Scientist: What surface of the target does the binder cover?

Colleague: The target is an HMA domain-containing protein from Flavobacteriaceae. The binder, a nanobody, covers an exposed strand, a neighbouring short helix and loops toward the C-terminus. All structures and outcomes here are computed, and none has been checked by experiment.

Scientist: The target sequence is: MKKLIIICLLIAPLSLSAQSEKNVKSNFEVNGNCEMCKKRIEKAALSVKGVKMVIWDIPSNIITVTHNTSKAPLRNIQKAIADVGHDTPLVKASDEVYNELPMCCLYERKIE

The starting nanobody is: EVQLVESGGGLVQAGGSLRLSCVASGIIFPLTHAAWYRQPPGNERDWVATIKESNETIADSVKGRFTVSRDNAKNTLYLQMNSLEPEDTATYYCWDTRKFIWGQGTLVTVSS

How are residues numbered and candidates compared?

Colleague: Numbering is sequential along each chain, with no antibody scheme. Each candidate is compared with the parent sequence, the best design so far.

Scientist: What about W to V at position 95, in the binder's CDR3?

Colleague: W95 rests against target P89. The replacement is predicted to be strongly deleterious, and no reliable complex emerges. Valine is probably too small to cover the proline as the indole does.

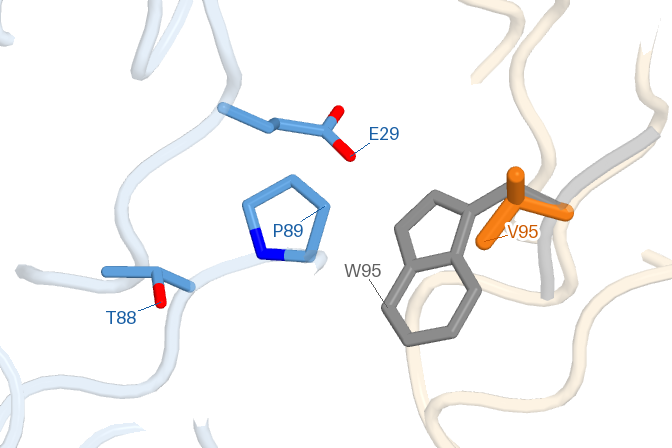
W to V at position 95, overlaid on the parent pose near target E29, T88 and P89, with the old side chain gray, the new orange and target residues blue. The close-ups each come from a single predicted structure, whose polar contacts are dashed; the text counts only contacts that most of the models share.

Scientist: And K to L at position 52 with R to F at position 98?

Colleague: In CDR2, K52 forms a salt bridge with target E29 and hydrogen-bonds to N61. In CDR3, R98 pairs with target E108 and touches I111. This candidate is a much poorer predicted binder, with no dependable pose. Both charge pairs are removed, so either replacement could be responsible.

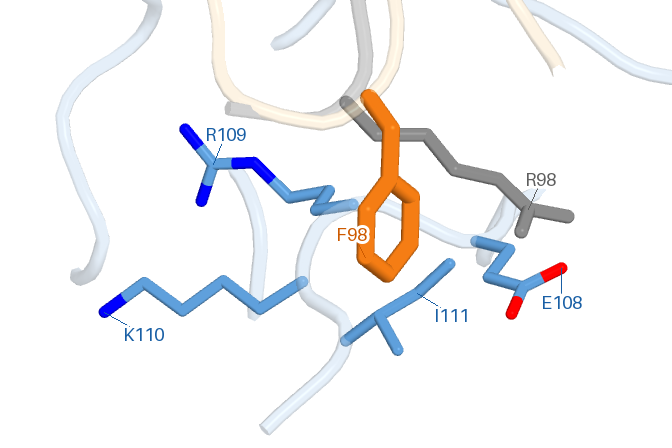
R to F at position 98, overlaid on the parent pose near target E108 and I111.

Scientist: How about A to I at position 35 with F to L at position 100?

Colleague: A35, in CDR1, grazes target E29, while F100, in CDR3, lies against target T88, P89, V91 and K92. The pair is expected to hurt badly and yields no convincing complex. Crowding at 35 or losing the ring at 100 could explain it.

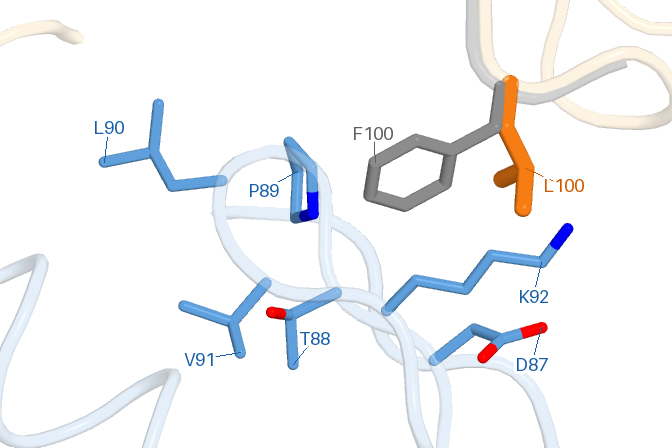
F to L at position 100, overlaid on the parent pose near target T88, P89, V91 and K92.

Scientist: What does T to D at position 57 do?

Colleague: This CDR2 threonine only brushes target S60. Aspartate is predicted to be severely deleterious, leaving the pose uncertain. So faint a contact explains little, though a charge may be costly to bury here.

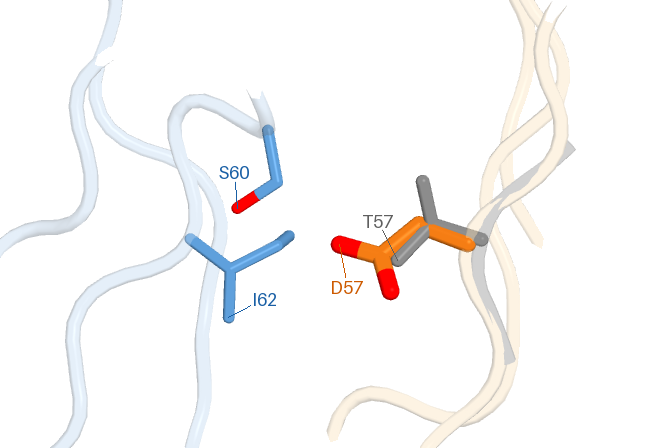
T to D at position 57, overlaid on the parent pose near target S60 and I62.

Scientist: And F to Y at position 100?

Colleague: F100 lies along the target's T88 to K92 loop. The replacement is predicted to be neutral, so the parent stays. Tyrosine hydrogen-bonds to the backbone of T88, P89, V91 and K92, but packs only against T88 and K92. Polar gains may offset lost packing.

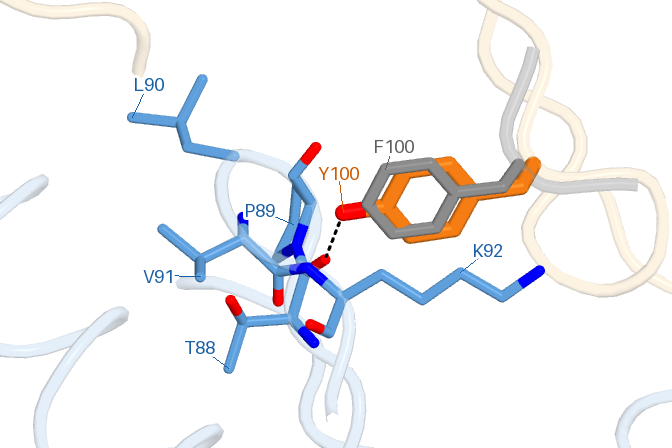
F to Y at position 100, beside target T88, P89, V91 and K92.

Scientist: What about K to R at position 52?

Colleague: K52 engages target E29 and N61. Arginine is expected to help and joins the parent sequence. It gives up the E29 salt bridge, but hydrogen-bonds to N61 and the P59 backbone and packs against N61. Its broad guanidinium group probably suits these neutral polar partners. Elsewhere, binder R98 adds packing with target E108, and F100 loses target T88.

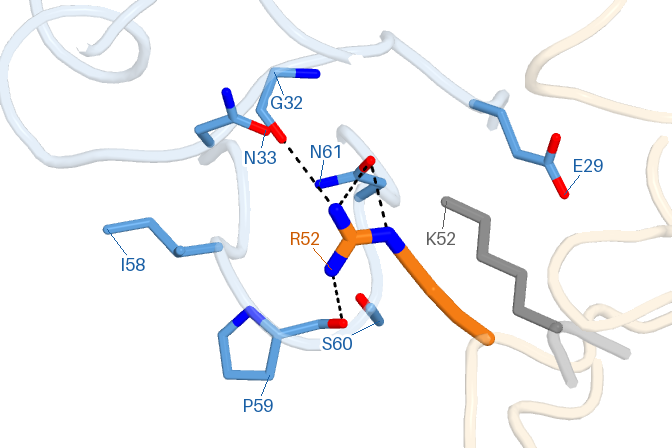
K to R at position 52, beside target E29, P59 and N61.

Scientist: And A to D at position 35 with F to A at position 100?

Colleague: A35 is just within reach of target E29, and F100 covers P89, V91 and K92. Predicted binding is far poorer, without a trustworthy pose. Aspartate may repel E29, while alanine would leave the loop uncovered; the effects cannot be separated.

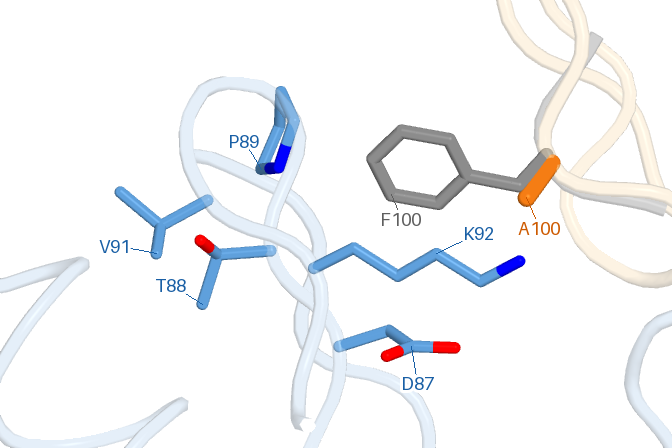
F to A at position 100, overlaid on the parent pose near target P89, V91 and K92.

Scientist: What happens with R to L at position 52?

Colleague: R52 hydrogen-bonds to target P59 and N61. Leucine is predicted to be strongly deleterious, and no pose is credible. Its side chain cannot donate hydrogen bonds, which this site appears to need.

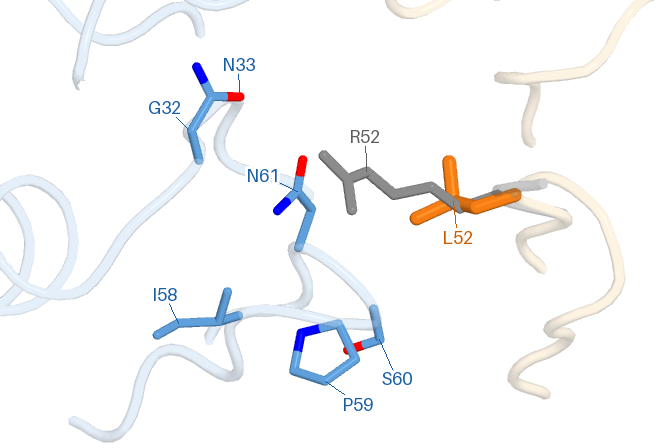
R to L at position 52, overlaid on the parent pose near target P59 and N61.

Scientist: And T to I at position 97, in CDR3?

Colleague: The backbone of T97 hydrogen-bonds to target N31. Isoleucine is expected to hurt. That bond disappears and I97 leans on target E29, although binder R52 gains a salt bridge to E29 and F100 regains T88. A hydroxyl may simply be a better neighbour for the carboxylate.

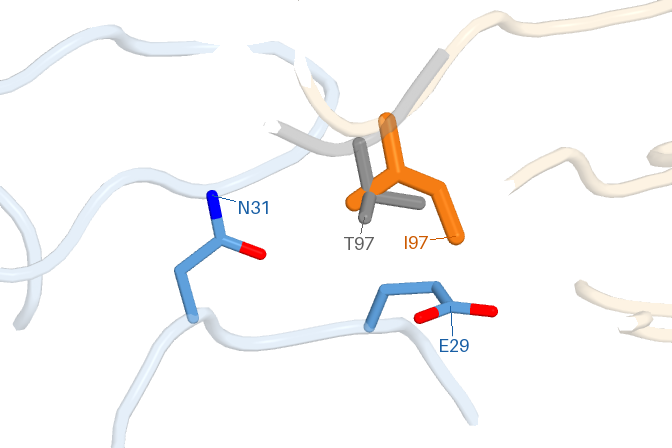
T to I at position 97, beside target E29 and N31.

Scientist: How about A to K at position 35 with F to G at position 100?

Colleague: A35 skims target E29, and F100 contacts P89, V91 and K92. This is a far poorer predicted binder, with no reliable placement. Lysine may not fit, or glycine may strip away too much contact. Position 35 has not changed alone, so its role is unresolved.

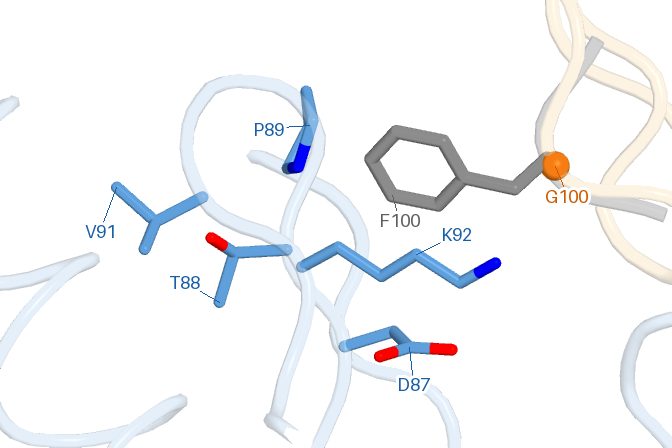
F to G at position 100, overlaid on the parent pose near target P89, V91 and K92.

Scientist: And W to K at position 95?

Colleague: W95 now rests against both target E29 and P89. Lysine is expected to hurt greatly, and the pose becomes uncertain despite the nearby negative charge. Together with valine, this suggests that the broad ring matters.

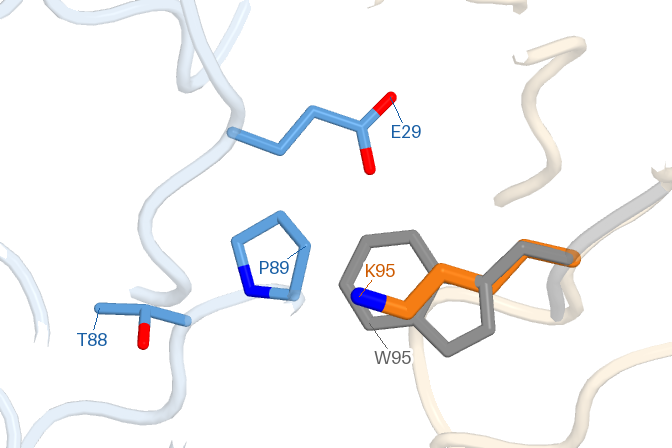
W to K at position 95, overlaid on the parent pose near target E29 and P89.

Scientist: What about N to R at position 55 with T to F at position 57?

Colleague: Both sit in CDR2, N55 grazing target P59 and T57 grazing S60 and I62. The pair is predicted to be beneficial, and both enter the parent sequence. R55 remains peripheral, while F57 settles against P59 and S60. Binder T97 also gains a hydrogen bond to target E29, and F100 touches T88 again. Ring packing on the short helix is a plausible cause, but neither replacement is isolated.

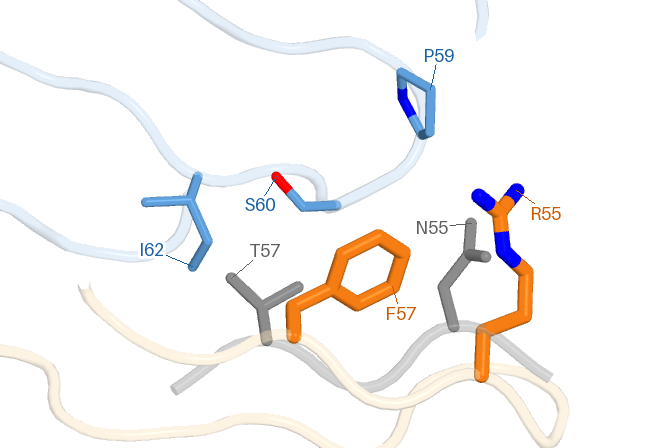
T to F at position 57 and N to R at position 55, beside target P59, S60 and I62.

Scientist: And E to G at position 53 with R to D at position 98?

Colleague: E53, in CDR2, has no lasting target contact, while R98 pairs with target E108. The predicted effect is neutral, and neither is kept. G53 makes no steady contact either, and D98 rests against target K110. That loop carries both charges, which may let it accommodate the reversal.

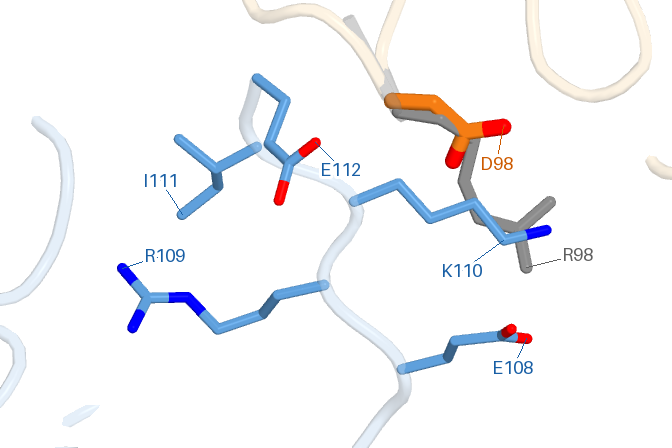
R to D at position 98, beside target E108 and K110.

Scientist: What does F to R at position 100 do?

Colleague: F100 packs against target T88, P89 and K92. The candidate is a much better predicted binder and becomes the parent sequence. R100 hydrogen-bonds to the T88 and P89 backbone and still lies against K92. Arginine probably combines reach with charged donors suited to backbone carbonyls. The gain comes despite binder E44 losing its hydrogen bond to target L74, and W102 its packing on P89.

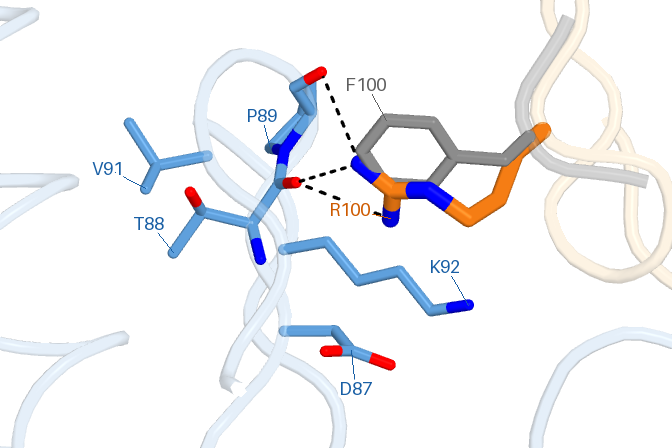
F to R at position 100, beside target T88, P89 and K92.

Scientist: And F to I at position 57 with R to K at position 100?

Colleague: F57 covers target P59 and S60, and R100 engages the T88 to K92 loop. Together the replacements are predicted to be severely deleterious, with no dependable complex. Keeping hydrophobicity at 57 and charge at 100 is not enough; the flat ring, the guanidinium or both may matter.

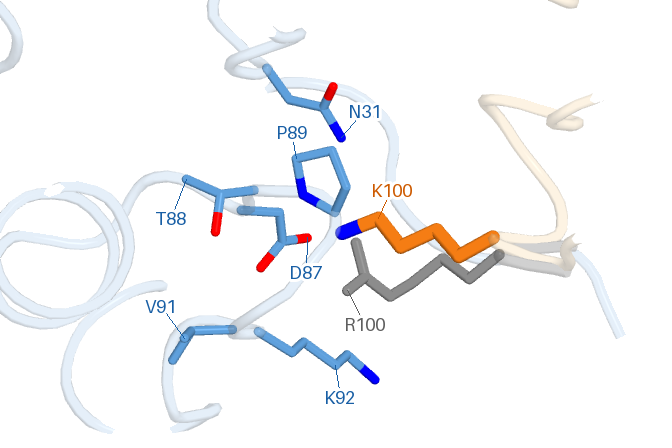
R to K at position 100, overlaid on the parent pose near target T88, P89 and K92.

Scientist: How about F to Y at position 57 with R to D at position 98?

Colleague: F57 sits on target P59 and S60, and R98 contacts E108 and I111. The pair is expected to hurt. Yet Y57 keeps its packing and hydrogen-bonds to the P59 backbone, D98 forms a salt bridge with target K110, and binder E44 and W102 recover contacts. These gains do not explain the decline, and neither replacement can be singled out.

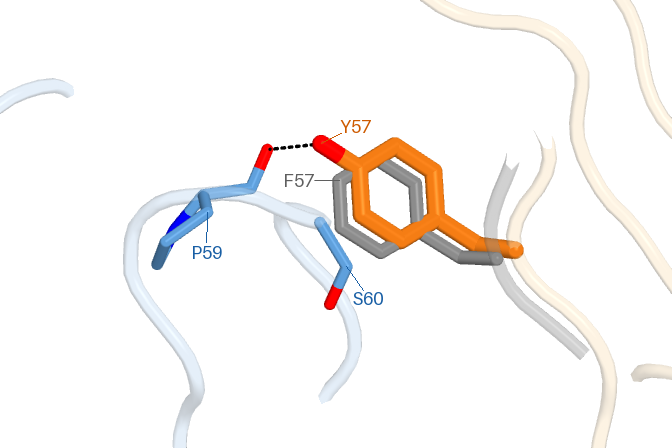
F to Y at position 57, beside target P59 and S60.

Scientist: And R to S at position 100?

Colleague: R100 bonds to the backbone of target T88 and P89 and rests on K92. Serine makes a poorer predicted binder. It only grazes K92 and is apparently too short to reach those backbone groups.

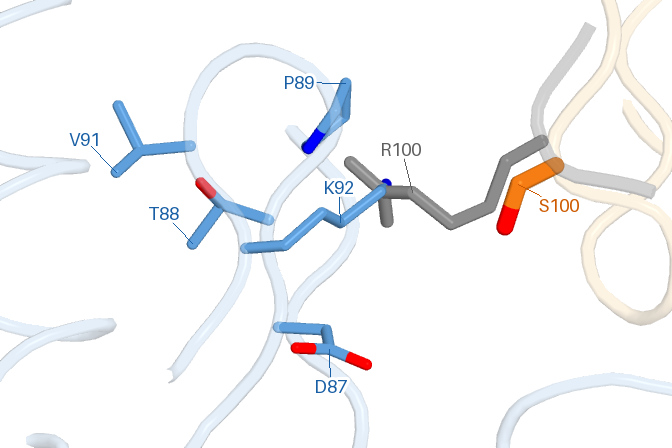
R to S at position 100, beside target T88, P89 and K92.

Scientist: Which design is best overall?

Colleague: The one carrying K to R at position 52, N to R at 55, T to F at 57 and F to R at 100. It is a far better predicted binder than the start, with a confidently modelled interface.

Its sequence is: EVQLVESGGGLVQAGGSLRLSCVASGIIFPLTHAAWYRQPPGNERDWVATIRESREFIADSVKGRFTVSRDNAKNTLYLQMNSLEPEDTATYYCWDTRKRIWGQGTLVTVSS

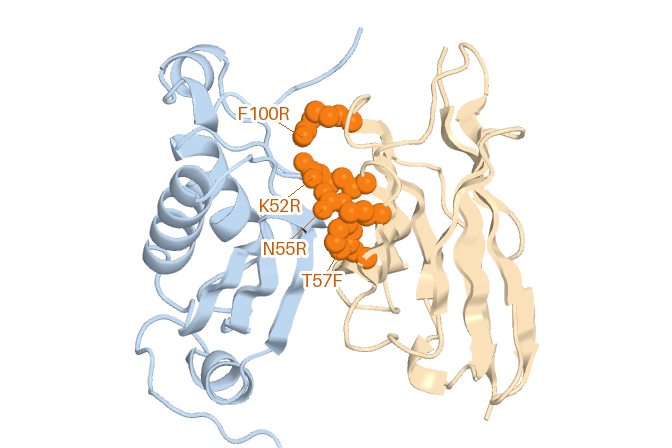
The final complex, with the target pale blue, the binder pale orange and side chains that differ from the start as orange spheres.

Scientist: What does this target want from a binder?

Colleague: The predictions favor arginine at binder positions 52 and 100, donating hydrogen bonds to target P59 and N61 and to the T88 and P89 backbone, respectively. They favor tryptophan at 95 over target P89, and threonine at 97 beside E29. Phenylalanine at 57 fits against P59 and S60, though its benefit is seen only together with R55. R98 pairs with target E108 but appears less critical. Binder framework residues Y37, D46 and W47, never varied, hold the target's N27 to E29 strand through its backbone.

The predictions argue against valine or lysine at 95, leucine at 52, aspartate at 57, isoleucine at 97 and small side chains at 100. Enlarging A35 remains suspect, and extra hydrogen bonds or salt bridges alone do not guarantee better predicted binding.